The target was the HupH hydrogenase expression protein C-terminal domain-containing protein from Sulfuriferula.

Target sequence: MSTLDQISVKIINPLSTQATQADGLSGNADAILHEIVALLEAYTSTGEMGAIDLRSLPLTPADYELLRDTLSEGEVHAHINAIGNSDIHETCYPGVWWLTYYNADGDTVAELLEITSVPQILKAPEEDMREGLARLRDRLTQLE

Starting minibinder sequence: HDDDDDKYELYIYPLLDKNGKLFYSFKFEAEKKGKLRYFFFTIRDKSLEEVIKIGKKIGKAFIETWDNPQKFIYLYLLLQ

Here is the predicted structure of the unmutated complex.
């Protein structure tokens, strides 16, 4: 059985118009903030993590500013130097992380919120740890 | 053996933007190895048949890169 056949699809209808804006807000930033609350509740209760592509709803500039200002920045920043650079910062809400992915030209190609105690991208995969251990052992042999 | 406990659901929300243009918002819910994860995304400017197909491919990528988030984001961007 292929993985595609295992994915159940449910279409939720009603169609709704985006909330409209005396101040440029569409209502989508508020929707994302409410989803963060739900994901934090799930995480603190059962350890379920979630992620949101910030472009999962169309955000106006005012929506983006509201999210940015509300979530703000916390104490932790990380930068990953890889083929595609990534910046991660803790928001002022523990367990809510802002991840920014860049292409080789330095342009932002994705922004995600990750709701978890520690972002998964920061965890060393066990296989990488084993490979690193082997390389370190070889290095020590060479130093003899 | 408990490998049949994995469960994957894709929820599709047809929505109208402020100009009345149709777009689709998705919630992907995946339970794998006893862990439940959610991913929220959207697909624009495509038919319902097309968004179901692409949404399932994104879900498959999420499942197949369960422990490799950088590989997931690469595949996700390609599928957009």
């Amino acid at each position: 059985m292929s993985t595609l056949d295992q994915i159940s699809v449910k279409i939720i209808n009603p169609l709704s118009t985006q909330a409209t804006q005396a101040d440029g807000l569409s209502g989508n930033a508020d929707a994302i903030l409410h989803e963060i609350v739900a994901l934090l509740e799930a995480y603190t209760s059962t350890g379920e993590m979630g992620a949101i592509d910030l472009r999962s709803l169309p955000l106006t500039p005012a929506d983006y500013e509201l999210l940015r200002d509300t979530l703000s920045e916390g104490e932790v920043h990380a930068h990953i130097n890889a083929i595609g650079n990534s910046d991660i910062h803790e928001t002022c809400y523990p367990g809510v992380w802002w991840l920014t992915y860049y292409n080789a030209d330095g342009d932002t190609v994705a922004e995600l919120l990750e709701i978890t105690s520690v972002p998964q991208i920061l965890k060393a995969p066990e296989e990488d740890m084993r490979e690193g251990l082997a390389r370190l052992r070889d290095r020590l042999t060479q130093l003899e | 053996h408990d490998d049949d406990d994995d469960k994957y659901e894709l929820y599709i929300y047809p929505l109208l933007d402020k100009n009345g243009k149709l777009f689709y918002s998705f919630k992907f819910e995946a339970e794998k190895k006893g862990k439940l994860r959610y991913f929220f995304f959207t697909i624009r400017d495509k038919s319902l048949e097309e968004v179901i197909k692409i949404g399932k491919k994104i879900g498959k990528a999420f499942i197949e890169t369960w422990d490799n988030p950088q590989k997931f984001i690469y595949l996700y961007l390609l599928l957009q």

All structures and effects on binding described here were computed, not measured.

## Mutant 1: L36P and K60E

Substituting L36P and K60E in the binder left the modelled interaction about as strong, so the starting design remained the parent (the best design so far). In strand 3, P36 kept leucine's contact with target E48 and added a backbone hydrogen bond to target M49. In helix 1, E60 lay against target T3 and L4 as lysine had, suggesting that charge mattered little there.

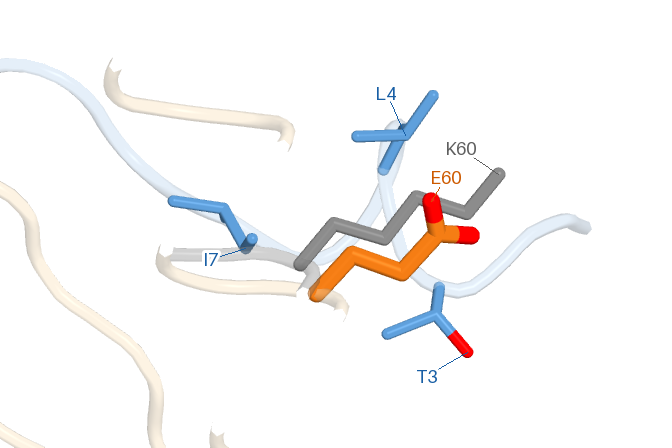
Binder substitution K60E, with the old side chain in gray, the new one in orange, and target T3, L4 and I7 in blue. Only one of the repeated predictions is pictured each time, with dashes for its possible hydrogen bonds; only those that persist from model to model count as bonds in the text.

## Mutant 2: Y8L and F40V

Y8L with F40V made no appreciable difference to predicted stability and was not kept. Both smaller residues preserved their backbone hydrogen bonds, L8 to target S8 and V40 to target A51 and D53. They gave up packing against target Q6 and L39, respectively, possibly offset by a new salt bridge between binder K27 and target E35.

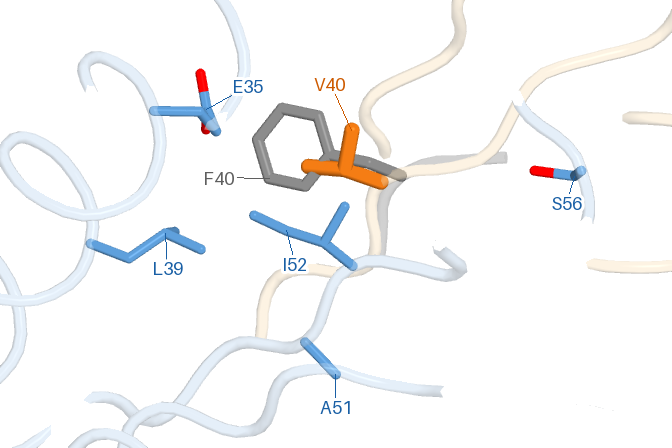
F40V with target E35, L39, A51, I52 and S56.

## Mutant 3: F39R and Q70A

F39R and Q70A together were predicted to destabilize the complex. In the parent, F39 rested on target A51 and D53, and Q70 on target I121. The mutant could not be placed reliably, so burial of a charge at 39 and lost packing at 70 were only possible explanations.

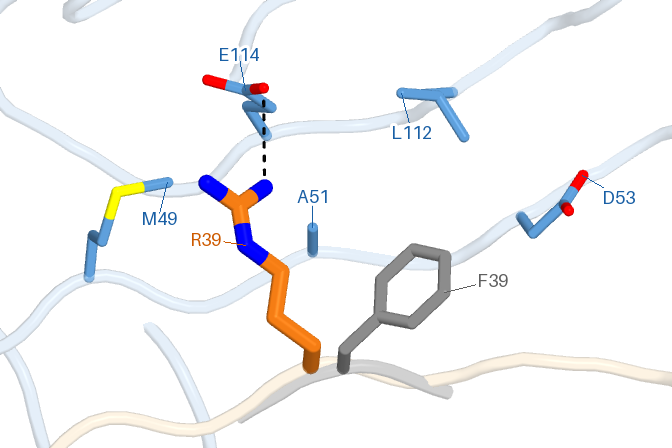
F39R with target M49, A51, D53, L112 and E114.

## Mutant 4: F40H

With F40H alone, the modelled interaction got weaker. Binder F40 had packed against target E35, L39 and I52. No dependable arrangement emerged for the mutant, but since valine had been tolerated alongside Y8L, histidine's polarity probably suited this largely hydrophobic patch poorly.

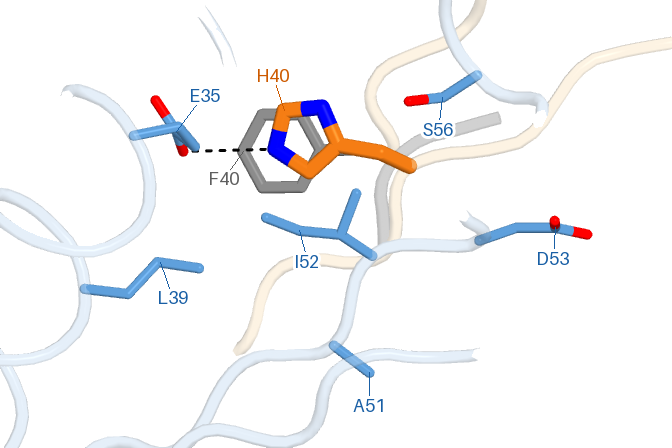
F40H among target E35, L39, A51, I52, D53 and S56.

## Mutant 5: L16K and R37Y

Combining L16K with R37Y weakened the modelled interaction and left the binding geometry uncertain. Binder L16 had only grazed target T17 and Q18, whereas R37 lay against target M49 and hydrogen-bonded to target Q120. A rigid tyrosine might not reproduce arginine's reach, although its effect was not isolated.

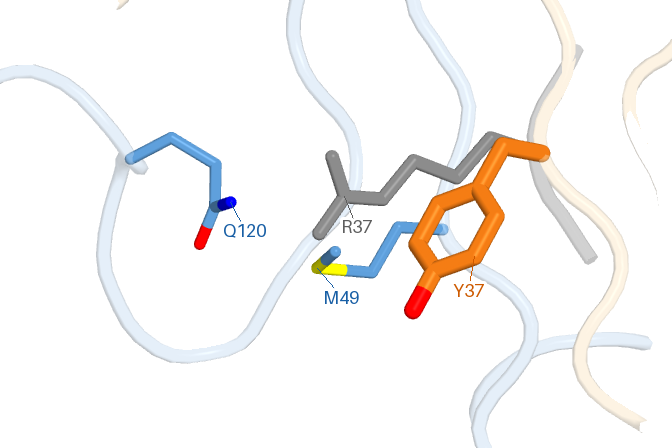
R37Y beside target M49 and Q120.

## Mutant 6: I63S

I63S was predicted neither to stabilize nor to destabilize the complex, and the parent was retained. The isoleucine in helix 1 had touched target T3 and I7. Serine met target L4 instead, as did binder Y8, suggesting that the target's N-terminal segment accepted alternative packing.

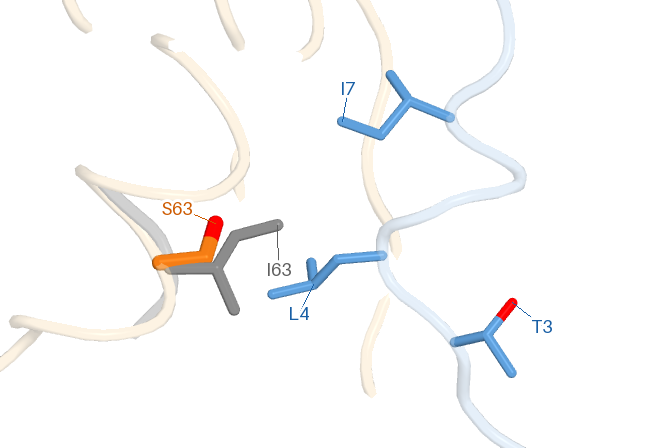
I63S near target T3, L4 and I7.

## Mutant 7: Y76R

The modelled interaction became weaker with Y76R. The parent's tyrosine, in helix 2, both packed against and hydrogen-bonded to target D53. Arginine could in principle pair with that aspartate, but no trustworthy complex resulted, so the ring and hydroxyl may have offered more than an opposite charge.

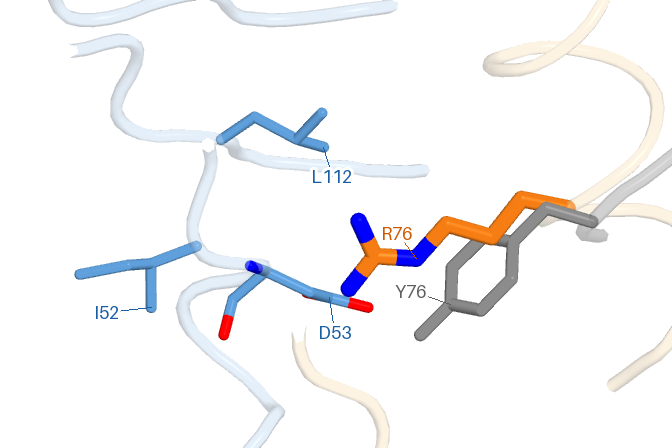
Y76R laid onto the parent's pose, with target I52, D53 and L112.

## Mutant 8: L36I and Q70E

Predicted destabilization followed L36I with Q70E. Binder L36 had contacted target E48, and Q70 target I121; their replacements' contacts were unresolved. A carboxylate beside a hydrophobic residue could be costly, but here, as in mutant 3, Q70 was not changed alone.

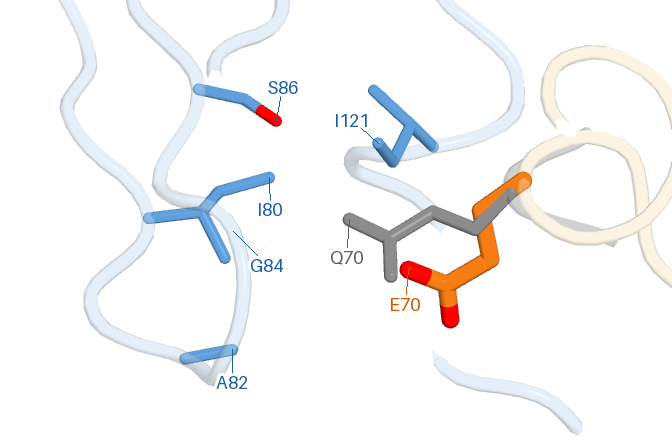
Q70E with target I80, A82, G84, S86 and I121.

## Mutant 9: L10P and P14A

L10P and P14A made the modelled interaction far weaker, with no credible bound structure. In strand 1, L10 had formed backbone hydrogen bonds with target S8 and K10, while P14 sat against target I11 and L15. Proline lacks an amide hydrogen and probably disrupted the strand pairing, though lost packing at 14 may have contributed.

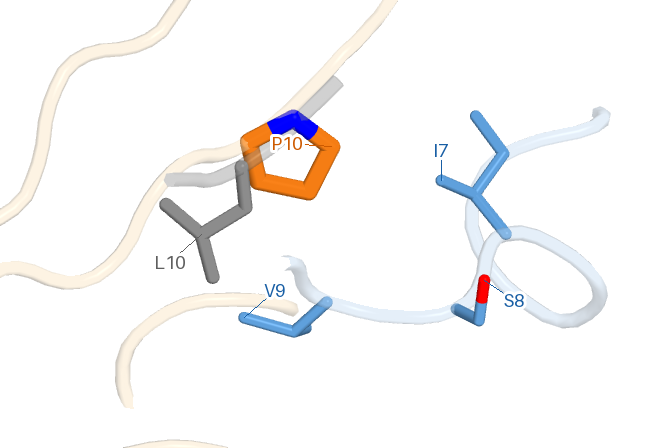
L10P alongside target I7, S8 and V9.

## Mutant 10: R44F and E64D

R44F with E64D was predicted to stabilize the complex, and this mutant became the parent. Binder loop residue 44 moved its contact from target P58 to target S56, while residue 64 remained marginal to target T3. An uncharged ring may have fitted this target loop better, but the two effects were not separated.

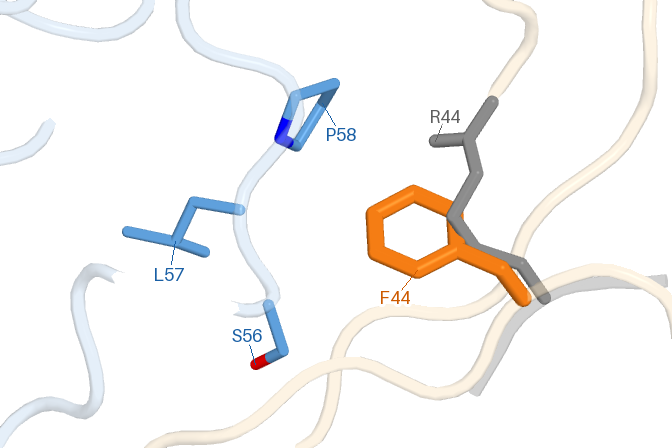
R44F with target S56, L57 and P58.

## Mutant 11: T65N and L77F

A large destabilization was predicted for T65N with L77F. Binder T65 had made no persistent target contact, whereas L77 in helix 2 touched target V109. Phenylalanine may have crowded that site, or asparagine may have unsettled helix 1; the mutant's structure was too uncertain to tell.

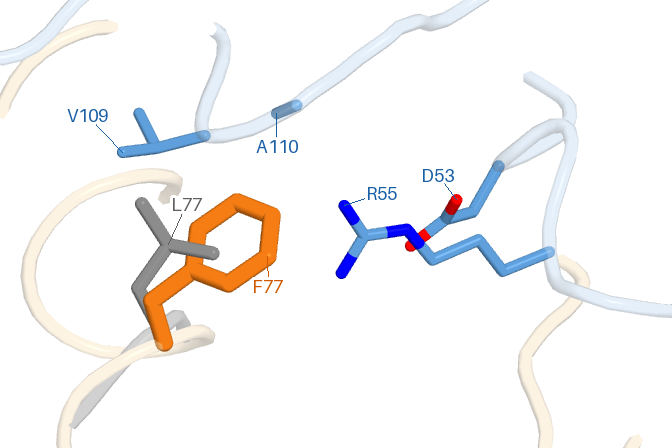
L77F with target D53, R55, V109 and A110.

## Mutant 12: R37K and Y38F

The modelled interaction got much weaker with R37K and Y38F, and no reliable pose was found. Binder R37 had rested on target M49. Its neighbor Y38 had paired with the backbone of target M49 and A51, contacted target L39 and hydrogen-bonded to target E48. Removing the hydroxyl or shortening the basic side chain may have loosened strand 3.

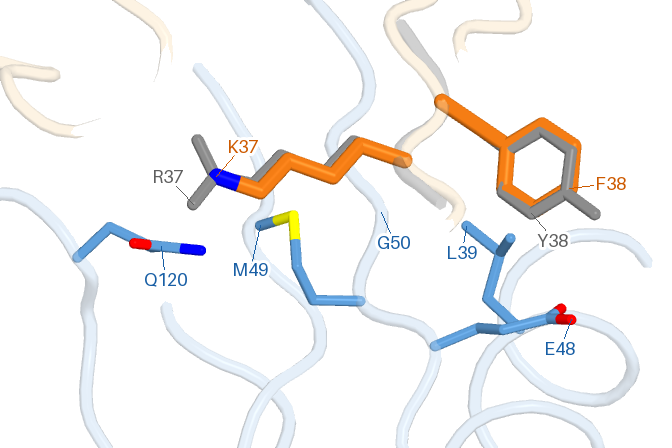
Y38F and R37K with target L39, E48, M49, G50 and Q120.

## Mutant 13: F28Y and F40L

F28Y plus F40L was predicted to destabilize the complex greatly. Binder F28 had covered target I7, and F40 the patch around target I52; the new contacts could not be assigned. Given the earlier tolerance of valine, loss of the ring at 40 seemed an insufficient explanation. Leucine's shape or a hydroxyl beside target I7 might have been responsible.

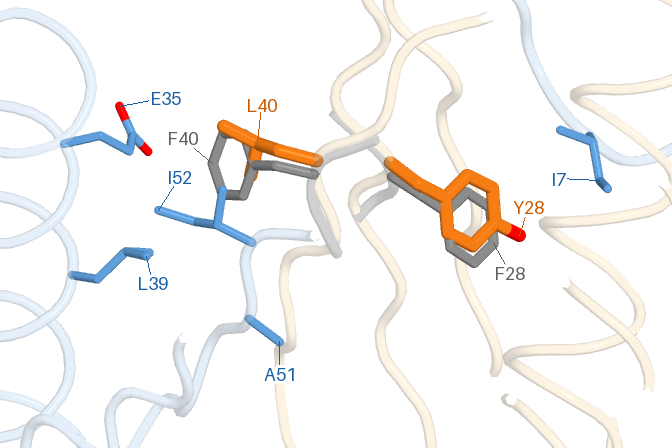
F40L and F28Y with target I7, E35, L39, A51 and I52.

## Mutant 14: E9N and T42S

E9N and T42S strengthened the modelled interaction, and both were carried forward. Binder residue 9 lost its salt bridge to target K10, S42 kept threonine's contact with target S56, and binder Y38 lost its hydrogen bond to target E48. These changes did not explain the gain, but suggested that neither polar link was essential.

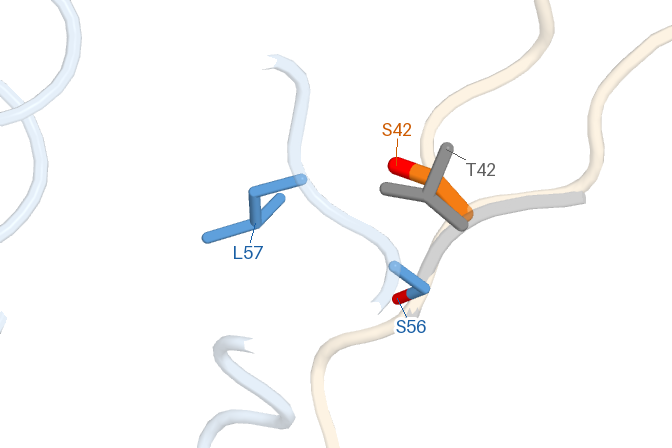
T42S beside target S56 and L57.

## Mutant 15: K18E and F40H

Pairing K18E with F40H gave a weaker modelled interaction, and the parent stood. Binder E18 gained a hydrogen bond to target T20. H40 gained one to target E35 but lost phenylalanine's packing against target L39, while binder K56 lost its contacts with target L4 and I7. In line with mutant 4, polar bonding apparently did not repay lost packing.

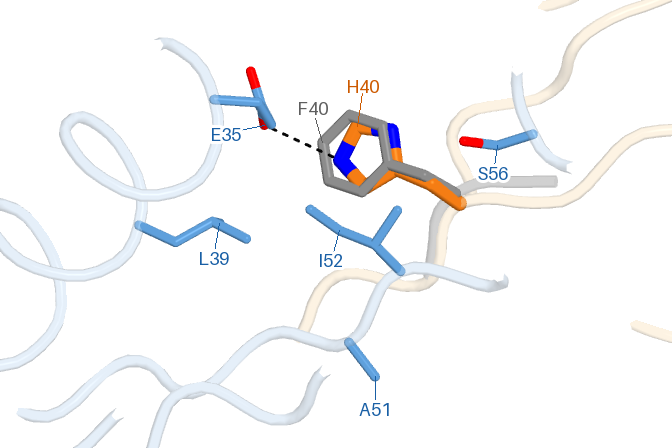
F40H with target E35, L39, A51, I52 and S56.

## Mutant 16: Y13T and K18E

With Y13T and K18E, the modelled interaction got stronger, giving a new parent. Binder E18 again hydrogen-bonded to target T20, which lysine had scarcely reached. T13 largely relinquished tyrosine's contact with target I12, and binder L16 settled against target T17. The contrast with mutant 15 further implicated H40 there, without establishing which substitution helped here.

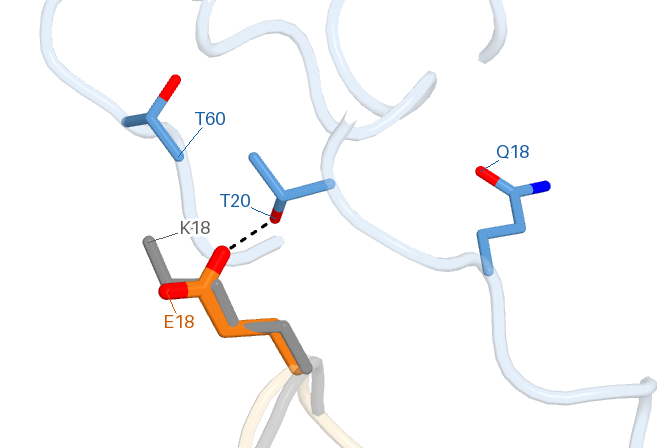
K18E with target Q18, T20 and T60.

## Mutant 17: K56F and D67Q

K56F with D67Q sharply weakened the modelled interaction and was discarded. From helix 1, K56 had spanned target L4, I7 and V9, whereas phenylalanine reached only I7. Binder residue 67 stayed peripheral, near target Q120. A flexible lysine may have followed this hydrophobic surface better than a rigid ring, although D67Q could also have mattered.

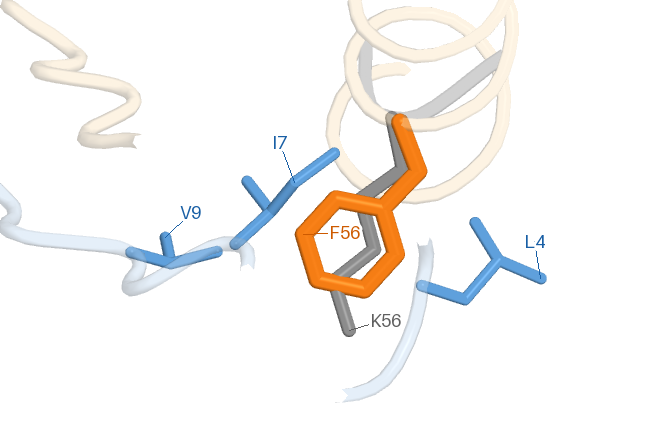
K56F with target L4, I7 and V9.

## Mutant 18: S42T

The reversion S42T was predicted to stabilize the complex and was kept. Serine had hydrogen-bonded to the backbone of target S56; threonine instead packed against both R55 and S56 of the target. Binder F23 and S25 gained contacts with target S56, and binder D17 with target P58, apparently outweighing lost hydrogen bonds to target Q120. This suggested that E9N had driven the gain in mutant 14, although the background differed.

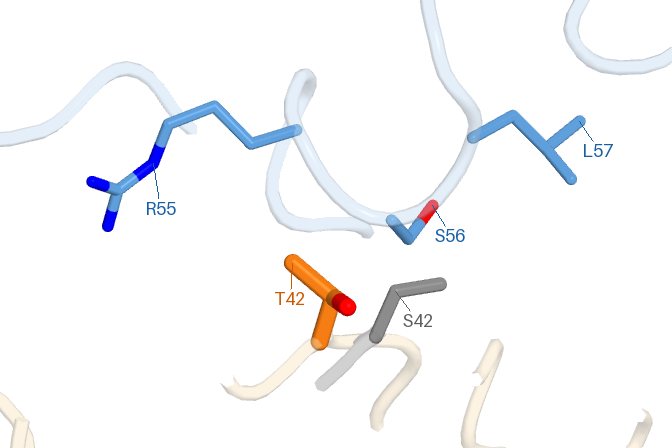
S42T with target R55, S56 and L57.

## Final design and target preferences

Mutant 18 was the best design overall, with a far stronger modelled interaction than the starting binder. It carried E9N, Y13T, K18E, R44F and E64D.

Final sequence: HDDDDDKYNLYITPLLDENGKLFYSFKFEAEKKGKLRYFFFTIFDKSLEEVIKIGKKIGKAFIDTWDNPQKFIYLYLLLQ

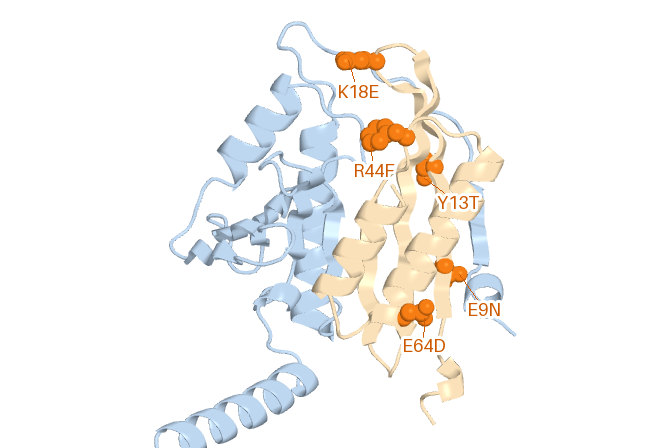
The final complex, with the target in pale blue, the binder in pale orange and side chains that differ from the start as orange spheres.

The predictions favored a binder that paired backbones with the target at two sites: binder residues 8, 10 and 12 with target S8, K10 and I12, and binder residues 36, 38 and 40 with target M49, A51 and D53. Around this framework, single substitutions supported a hydrophobic side chain at 40, tyrosine at 76 against target D53, and threonine at 42 against the target's R55–S56 loop. Paired substitutions gave less direct support for keeping F28, R37, Y38, F39, a flexible K56, Q70 and L77, and for adopting a neutral N9, an acidic E18 and an aromatic F44. In the final model, the last two rested against target T60 and R55, respectively. Binder positions 60 and 63 appeared tolerant.

The predictions disfavored histidine at 40 and arginine at 76 and, with less certain attribution, proline at 10 and aromatic rings at 56 or 77. Overall, they favored intact strand pairing and well-fitted packing over additional side-chain hydrogen bonds or charge pairs.